Fitting a minibinder to FlgN

A helical protein surface poses a mixed chemical problem: greasy side chains lie among charged and polar ones, and a partner must cover the former without stranding the latter away from water. Here the target is the flagellar protein FlgN from Clostridium, and the binder has 67 residues. Every structure and binding verdict below comes from prediction, and none has been measured.

Target sequence: MNNKLNDILIKEKQAIGEVLNLLEQQYNLIVKDDALGLESIISNIEKSNKEIAIVEMERRKITKGRSMKEVIDEYKDKELEKNYDDCIMLLEETKMQKDSNSILLKQALNYTNAMINMLKPQDKGAINTYNSYGKIRR

Starting binder: MSEEEKEKLRKKFEKKAKEVIKLAKVFEEMAEEEEDDDLGGIFRFFRDIVSTEVIAAIILLRKVLLL

Backbone model:
């Protein structure tokens, strides 16, 4: 059990790290206004997100509703605790990068909407629905 | 760029936007079915990432339509 859970946390750390790497690349692509690069990296990010979902589902089958903190306290396993702490640190770094990218993307969307409104000033309200969708859960 | 090439690019980005929206709905359903976790609500976080990718796809589609 402990070896399997440690292996899963190592996979999760690697998957979170790949998402962070892709978000760092996305940041640069947004700054460069590289539309083809941005299209390409969306697919890579989706693939990495799906991998995290798979690994996280495997982890939850083992922990069965217990938190990782409860499991670490139960098994008193220092390696498990370190792998968990590494995942949390990496996830927080990834959250910070995502927030930075989100700010730039919202600015780019606002700029694009302003350009469209200058050309056709009356009819783009439907696109704002996706922005509202993104705000609700936070 | 020819009109045919522009139309292929529009369809490509439109297809990508639809795929991202479908994935966002999957992650939202997964996040609703789960209890909170000490990993900082990892499914809720990845729902967040996917929602950001929807915005990115919309931006790309609008840039192509302006061409």
């Amino acid at each position: 059990m402990n070896n399997k859970l440690n292996d899963i946390l190592i996979k999760e750390k690697q998957a979170i790290g790949e998402v962070l790497n892709l978000l760092e690349q996305q940041y640069n692509l947004i700054v460069k206004d590289d539309a083809l690069g941005l299209e390409s990296i969306i697919s890579n990010i989706e693939k990495s997100n799906k991998e995290i979902a798979i690994v996280e589902m495997e982890r939850r089958k083992i922990t069965k509703g217990r938190s990782m903190k409860e499991v670490i306290d139960e098994y008193k396993d220092k390696e498990l605790e370190k792998n968990y702490d590494d995942c949390i640190m990496l996830l927080e770094e990834t959250k910070m990068q995502k927030d930075s990218n989100s700010i730039l993307l919202k600015q780019a969307l606002n700029y694009t909407n302003a350009m469209i409104n200058m050309l056709k000033p009356q009819d783009k309200g439907a696109i704002n629905t996706y922005n509202s969708y993104g705000k609700i859960r936070r | 760029m020819s009109e045919e090439e522009k139309e292929k690019l529009r369809k490509k980005f439109e297809k990508k936007a639809k795929e991202v929206i479908k994935l966002a709905k999957v992650f939202e359903e997964m996040a609703e079915e789960e209890e909170d976790d000490d990993l900082g609500g990892i499914f809720r976080f990845f729902r967040d990432i996917v929602s950001t990718e929807v915005i990115a796809a919309i931006i790309l589609l609008r840039k192509v339509l302006l061409l």

Each trial alters the template, meaning the best design so far. Swapped residues belong to the binder, and the residues they touch belong to the target.

Trial 1. The starting binder has no reliable pose, so its Glu53, in the second helix, has no defined contacts. Does p.Glu53Asn give the target a stronger partner?

Result: Yes, a far stronger one is predicted, and it becomes the template. Asn53 hydrogen-bonds to Gln26 and rests against Ile42 and Ile45. A short, neutral amide probably suits this partly greasy spot, where a carboxylate would be costly to bury.

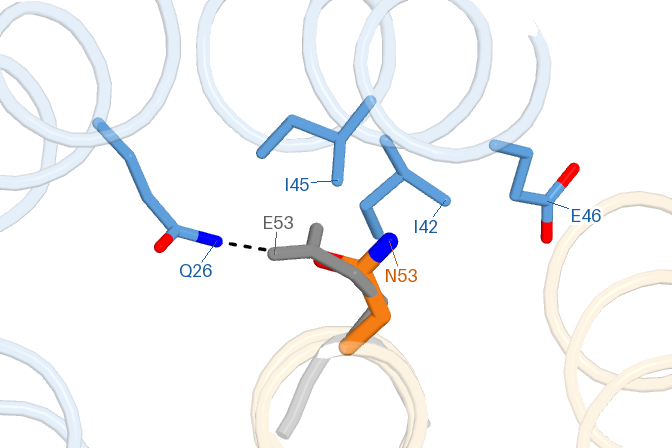
The p.Glu53Asn swap near target Gln26, Ile42 and Ile45, with the old side chain gray, the new one orange and target residues blue. Dashes in these pictures mark polar contacts in a single prediction; only those that persist from model to model count as bonds in the text.

Trial 2. Further along that helix, Ile59 touches Leu105, Ala108 and Leu109, while Leu65 touches Ile116 and makes a backbone hydrogen bond to Lys120. Is the p.Ile59Leu, p.Leu65Glu variant predicted to be the better binder?

Result: Yes, predicted better, and both swaps are carried forward. Leu59 keeps Ala108 and Leu109, and Glu65 keeps both old contacts. Binder Ala56 now meets Leu105 and binder Arg62 meets Leu109, so the helix may sit more snugly, though neither swap can be credited alone.

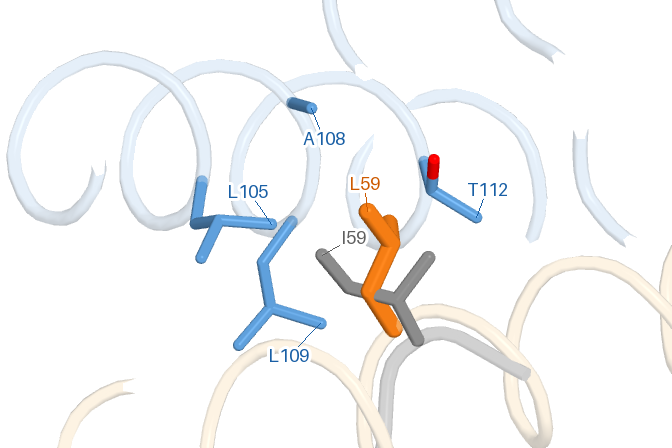
The p.Ile59Leu swap beside target Leu105, Ala108 and Leu109.

Trial 3. Loop residue Glu34 grazes Arg60, Phe45 lies against Ile52, Leu91 and Thr94, and Val50 just reaches Asn49. Would passing over p.Glu34Thr, p.Phe45Leu and p.Val50Gln mean missing a better binder?

Result: Yes; predicted binding improves, and all three join the template. Thr34 rests on Arg60, Leu45 on Thr94 and Lys95, and Gln50 touches Glu46 while hydrogen-bonding to Asn49. An amide plausibly suits that polar patch better than valine, but its share of the gain is unknown.

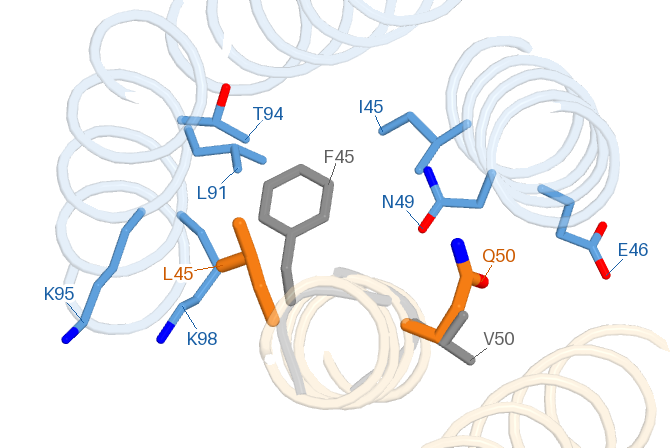
The p.Phe45Leu and p.Val50Gln swaps with target Glu46, Asn49, Thr94 and Lys95.

Trial 4. Val20, in the first helix, touches Glu46, Asp38 touches Tyr84, and Ala57 grazes Ile42. Arg62 contacts Leu109 and Ile116 and hydrogen-bonds to Asn113. Do p.Val20Leu, p.Asp38Pro, p.Ala57Val and p.Arg62Lys raise binding?

Result: They don't; predicted binding is flat, and the template stays. Leu20 adds Ile42, Pro38 and Val57 make only glancing contacts, and Lys62 keeps its neighbours without the hydrogen bond. Small gains and losses may cancel.

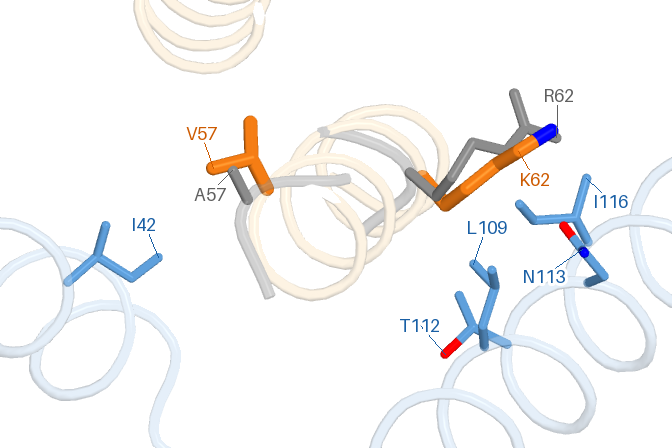
The p.Arg62Lys and p.Ala57Val swaps near target Ile42, Leu109, Asn113 and Ile116.

Trial 5. Glu35, in the loop between the helices, has no lasting contact with the target. Is p.Glu35Asp deleterious to binding?

Result: No, it is predicted to be neutral and is not kept. Asp35 also finds no steady partner, so shortening this acid presumably changes little.

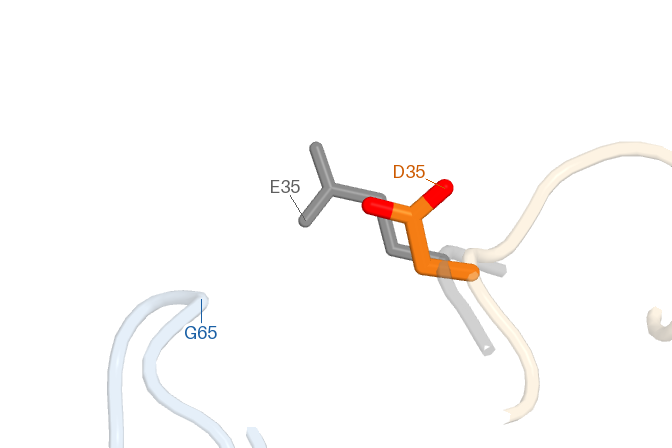
The p.Glu35Asp swap near target Gly65.

Trial 6. Lys16 touches Ile42, hydrogen-bonds to Ser43 and forms a salt bridge with Glu46. Gln50 bonds to Asn49, Asn53 bonds to Gln26 and the Ile42 backbone, and Ala56 touches Ile42 and Leu105. With p.Lys16Gln, p.Gln50Lys, p.Asn53Gln and p.Ala56Val, should we expect the binder to improve?

Result: No, expect a steep decline; the template stays. Gln16 shifts to Glu39, Lys50 pairs with Glu46, Gln53 keeps its hydrogen bonds and adds Glu46, and Val56 keeps its neighbours. These contacts don't explain the fall, though crowding by the larger residues at 53 and 56 is possible.

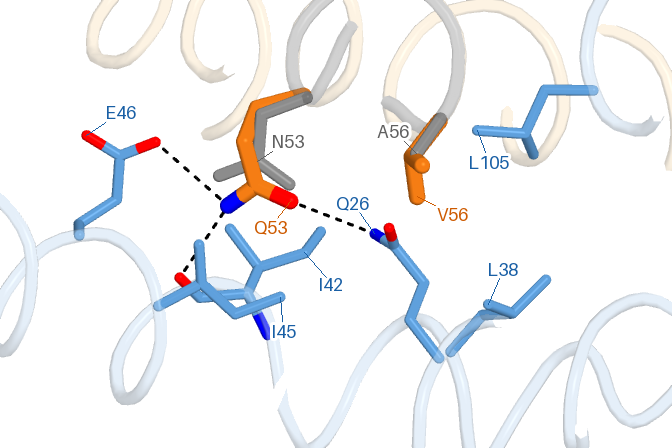
The p.Asn53Gln and p.Ala56Val swaps among target Gln26, Ile42, Glu46 and Leu105.

Trial 7. Phe27 covers Asn49 and Ala53, Leu45 touches Thr94 and Lys95, Ile55 touches Leu105 and Lys106, and Leu60 touches Ala35, Leu38 and Glu39. Do p.Phe27Pro, p.Leu45Asn, p.Ile55Leu and p.Leu60Met give the target a stronger partner?

Result: No, a far weaker one is predicted, and none is kept. Pro27 loses hold of the target, and Asn45 has only a hydrogen bond to Thr94, while Leu55 and Met60 stay well packed. Proline within a helix and the loss of greasy surface at 45 are the likeliest causes.

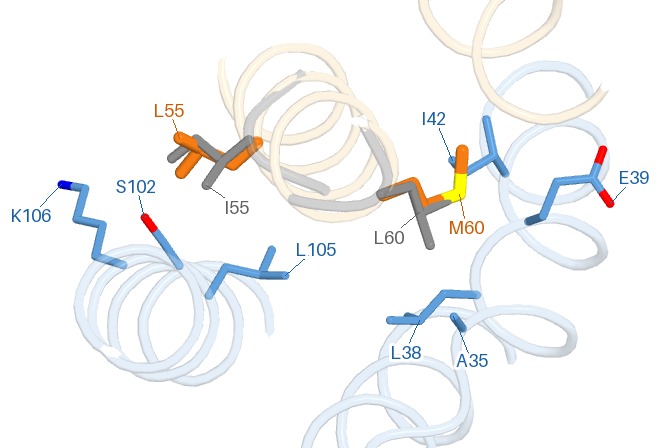
The p.Leu60Met and p.Ile55Leu swaps with target Leu38, Glu39, Leu105 and Lys106.

Trial 8. Loop residue Asp37 touches Ser67, and Ile42 lies against Glu56 and Leu91. Is the p.Asp37Trp, p.Ile42Val variant predicted to be the better binder?

Result: No, predicted comparable, so the template stands. Trp37 still touches only Ser67, and Val42 keeps both neighbours and adds Ile52. The large ring apparently finds no pocket to fill.

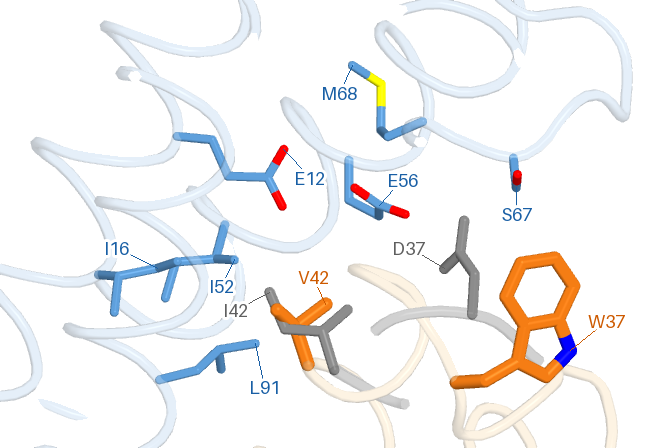
The p.Ile42Val and p.Asp37Trp swaps near target Ile52, Glu56, Ser67 and Leu91.

Trial 9. Asp38 rests on Tyr84, and Asn53 hydrogen-bonds to Gln26 and the Ile42 backbone. Would passing over p.Asp38Ile and p.Asn53Tyr mean missing a better binder?

Result: No; predicted binding falls sharply, and both are dropped. Ile38 adds Ile88, while Tyr53 touches Ile42 and Ile45 but makes neither hydrogen bond. Several first-helix contacts also vanish. As in trial 6, a larger residue at 53 may push the binder out of place, though neither trial isolates it.

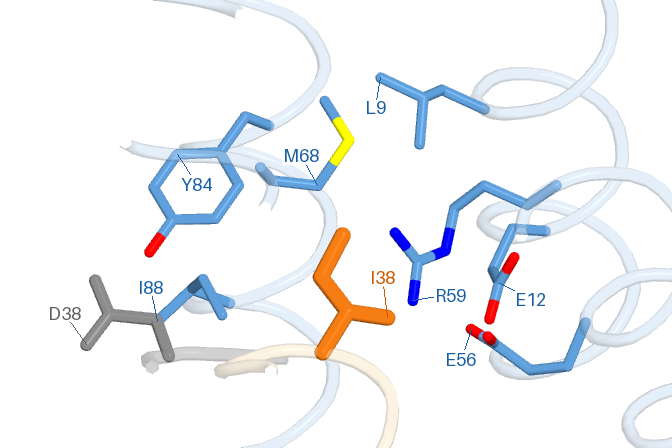
The p.Asp38Ile swap near target Tyr84 and Ile88, with the old binder laid onto the new pose.

Trial 10. Glu19 sits near the like-charged Glu46, Asp48 touches Lys98, and Ile49 touches Leu23 and Lys98. Do p.Glu19Leu, p.Asp48Glu and p.Ile49Val raise binding?

Result: They don't; they lower predicted binding, and the template stays. Leu19 has no steady contact, Glu48 forms a salt bridge with Lys98, and Val49 adds Val19 and Asn49. Those changes look helpful and leave the decline unexplained, although valine may fill its space less well and is a poorer helix former.

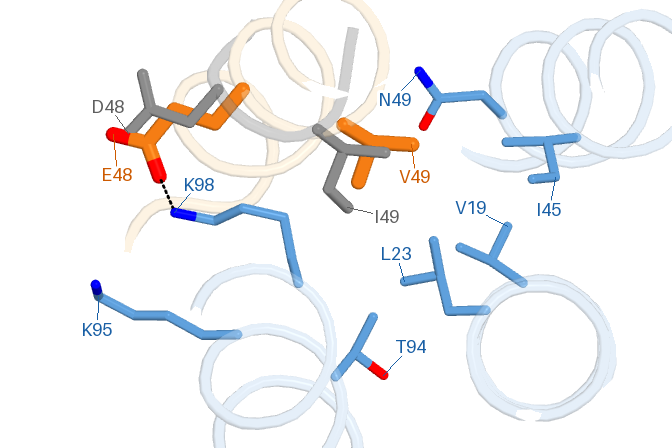
The p.Ile49Val and p.Asp48Glu swaps with target Val19, Leu23 and Lys98.

Trial 11. Leu23 touches Glu46 and Lys50, Gly40 has no steady partner, Ile58 touches Leu109, and Lys63 pairs with Asp33. Are p.Leu23Gln, p.Gly40Val, p.Ile58Arg and p.Lys63Arg deleterious to binding?

Result: No, the set is predicted to be neutral and is not adopted. Gln23 bonds to the Glu46 backbone, Val40 stays out of contact, Arg58 only grazes Leu109, and Arg63 keeps the salt bridge and bonds to Thr112. New hydrogen bonds may offset lost packing.

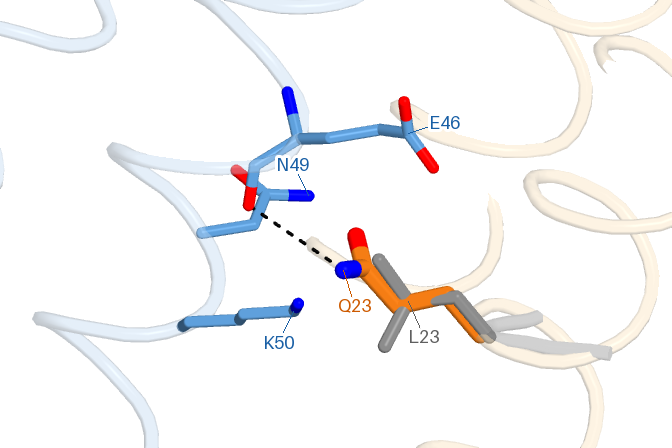
The p.Leu23Gln swap beside target Glu46, Asn49 and Lys50.

Trial 12. Lys16 engages Ile42, Ser43 and Glu46, Glu29 has no steady contact, Asp38 touches Tyr84, and Phe46 lies on Asn49 and Ile52. With p.Lys16Glu, p.Glu29Lys, p.Asp38Pro and p.Phe46Ala, should we expect the binder to improve?

Result: Yes, improvement is expected, and all four enter the template. Glu16 lies against the like-charged Glu39, Lys29 stays free, Pro38 brushes Tyr84, Ile88 and Leu91, and Ala46 makes a backbone hydrogen bond to Asn49. These contacts hardly explain a gain. Removing the bulky ring may let the binder settle, since its Glu35 now forms a salt bridge with Arg59.

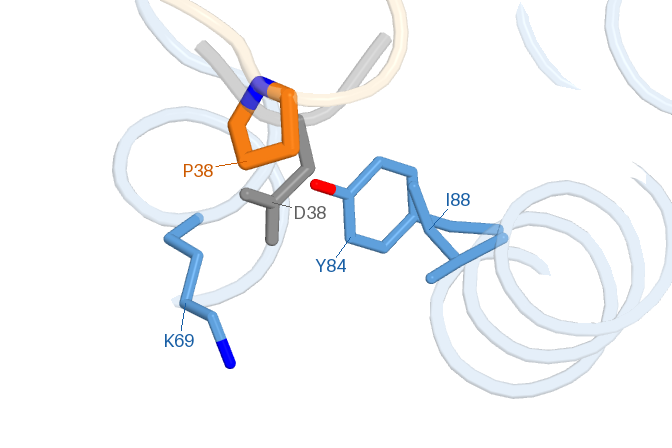
The p.Asp38Pro swap near target Lys69, Tyr84 and Ile88.

Trial 13. Lys6 sits near the like-charged Lys120, Val20 grazes Ile42 and Glu46, and Glu65 touches Ile116 and bonds through the backbone to Lys120. Do p.Lys6Asp, p.Val20Arg and p.Glu65Asp give the target a stronger partner?

Result: No, a weaker one is predicted, and the template stays. Asp6 finds no partner, and Arg20 pairs with Glu46. Asp65 keeps the backbone bond but loses Ile116, which suggests that reach may matter there.

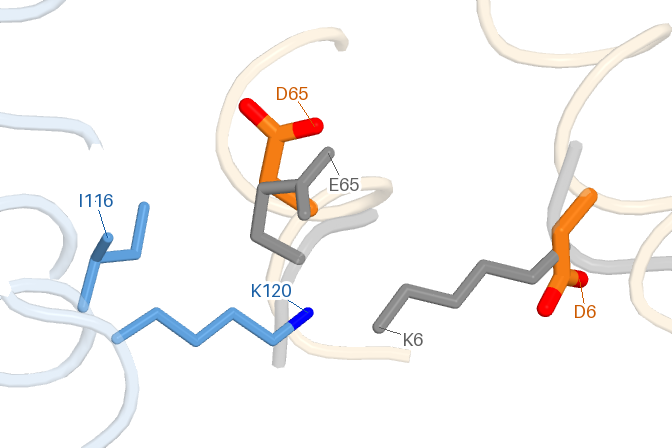
The p.Glu65Asp and p.Lys6Asp swaps near target Ile116 and Lys120.

Trial 14. Val20 grazes Ile42 and Glu46; binder Ile42 touches Ile16, Ile52, Glu56 and Leu91; Ala46 bonds through the backbone to Asn49; and Leu59 touches Ala108 and Leu109. Is the variant with p.Val20Asn, p.Ile42Met, p.Ala46Lys and p.Leu59Trp predicted to be the better binder?

Result: No, predicted worse, and none is kept. Asn20 bonds to Glu46, Met42 adds Glu12, Lys46 reaches Ile52 and Ala53, and Trp59 spreads to Ile30, Leu38, Leu105 and Thr112. Wider contact need not mean better fit, and the added bulk may strain the pose.

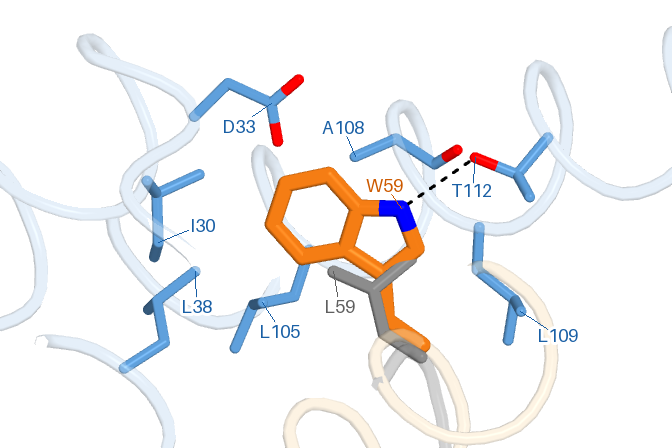
The p.Leu59Trp swap among target Ile30, Leu38, Ala108, Leu109 and Thr112.

Trial 15. Phe13 touches Glu39; Ile49 touches Leu23, Asn49 and Lys98; Ile55 touches Leu105 and Lys106; and Lys63 pairs with Asp33. Would passing over p.Phe13Tyr, p.Ile49Leu, p.Ile55Arg and p.Lys63Glu mean missing a better binder?

Result: No, predicted binding is about the same, and the template stands. Tyr13 bonds to Glu39, Leu49 adds Val19, and Arg55 bonds to Ser102. These gains may balance the repulsion between Glu63 and Asp33.

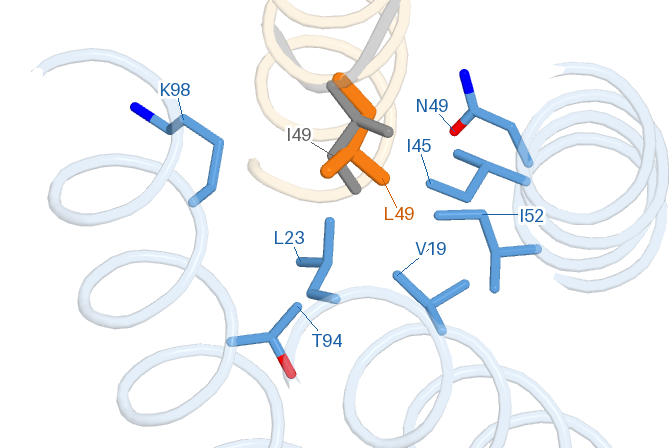
The p.Ile49Leu swap among target Val19, Leu23, Asn49 and Lys98.

Trial 16. Phe13 rests on Glu39, Asp48 forms a salt bridge with Lys98, Ile49 touches Leu23, Asn49 and Lys98, and Ala57 grazes Ile42. Do p.Phe13His, p.Asp48Asn, p.Ile49Val and p.Ala57Trp raise binding?

Result: They don't; predicted binding drops greatly, and all are discarded. His13 scarcely reaches Glu39, Asn48 loses the salt bridge, Val49 keeps its neighbours, and Trp57 presses on Glu39 and Ile42. Lost charge pairing and added bulk are plausible causes, and valine at 49 again accompanies a decline.

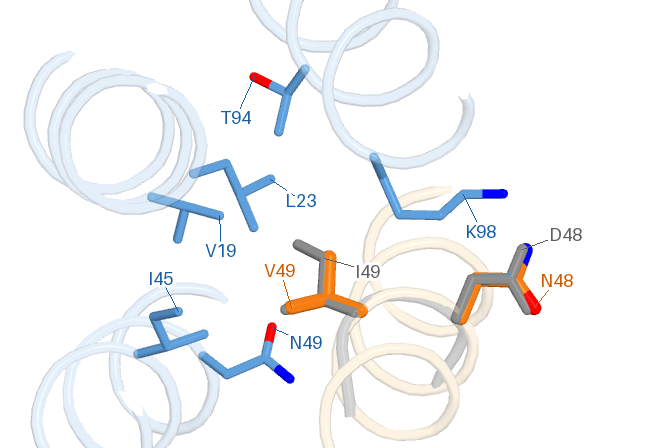
The p.Ile49Val and p.Asp48Asn swaps with target Leu23, Asn49 and Lys98.

Trial 17. In the current template, Glu35 forms a salt bridge with Arg59 and touches Arg60. Is p.Glu35Asp deleterious in this setting?

Result: No, it is again predicted to be neutral, and Glu35 stays. Asp35 keeps both contacts while nearing the like-charged Glu56, so either acid seems to serve.

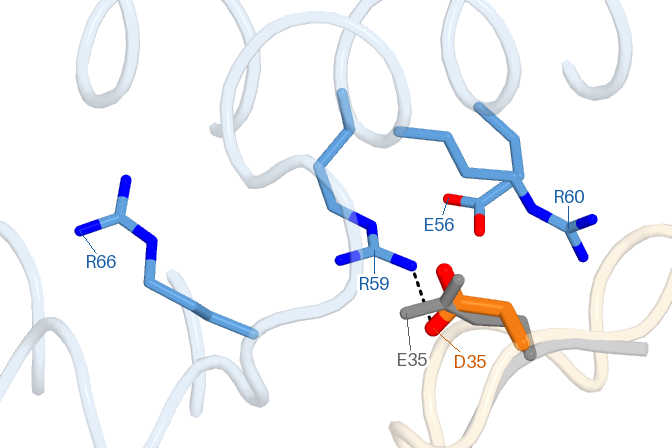
The p.Glu35Asp swap beside target Glu56, Arg59 and Arg60.

The best design overall is the template from trial 12, which combines the swaps of trials 1, 2, 3 and 12. It has a confidently modelled interface and is predicted to bind far better than the start.

Final binder: MSEEEKEKLRKKFEKEAKEVIKLAKVFEKMAEETEDDPLGGIFRLARDIQSTNVIAAILLLRKVELL

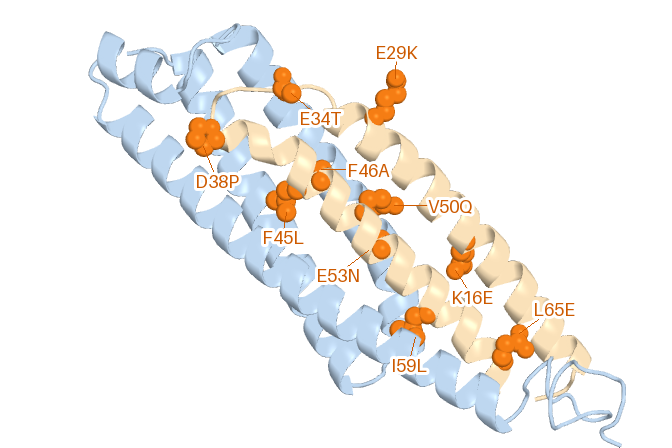
The final complex, with the target pale blue, the binder pale orange and side chains that differ from the start as orange spheres.

The predictions favor a binder whose second helix carries most of the interface. The clearest preference is a short, neutral amide at binder position 53, facing target Gln26 and Ile42. Around it, the favored design has hydrophobic residues at 39, 42, 43, 45 and 49, then Ile55, Leu59, Leu60 and Leu66 toward the helix end, with Leu23 and Phe27 supporting from the first helix. Its polar contacts include an acid at 35 for target Arg59, an acid at 48 for target Lys98, and Gln50 by target Glu46.

The predictions disfavor glutamate at 53. More tentatively, since these swaps came in groups, they advise against glutamine or tyrosine at 53, proline at 27, asparagine at 45, valine at 49 and tryptophan at 57 or 59. Side chains that fit the available space appear to serve this target better than those that simply touch more of it.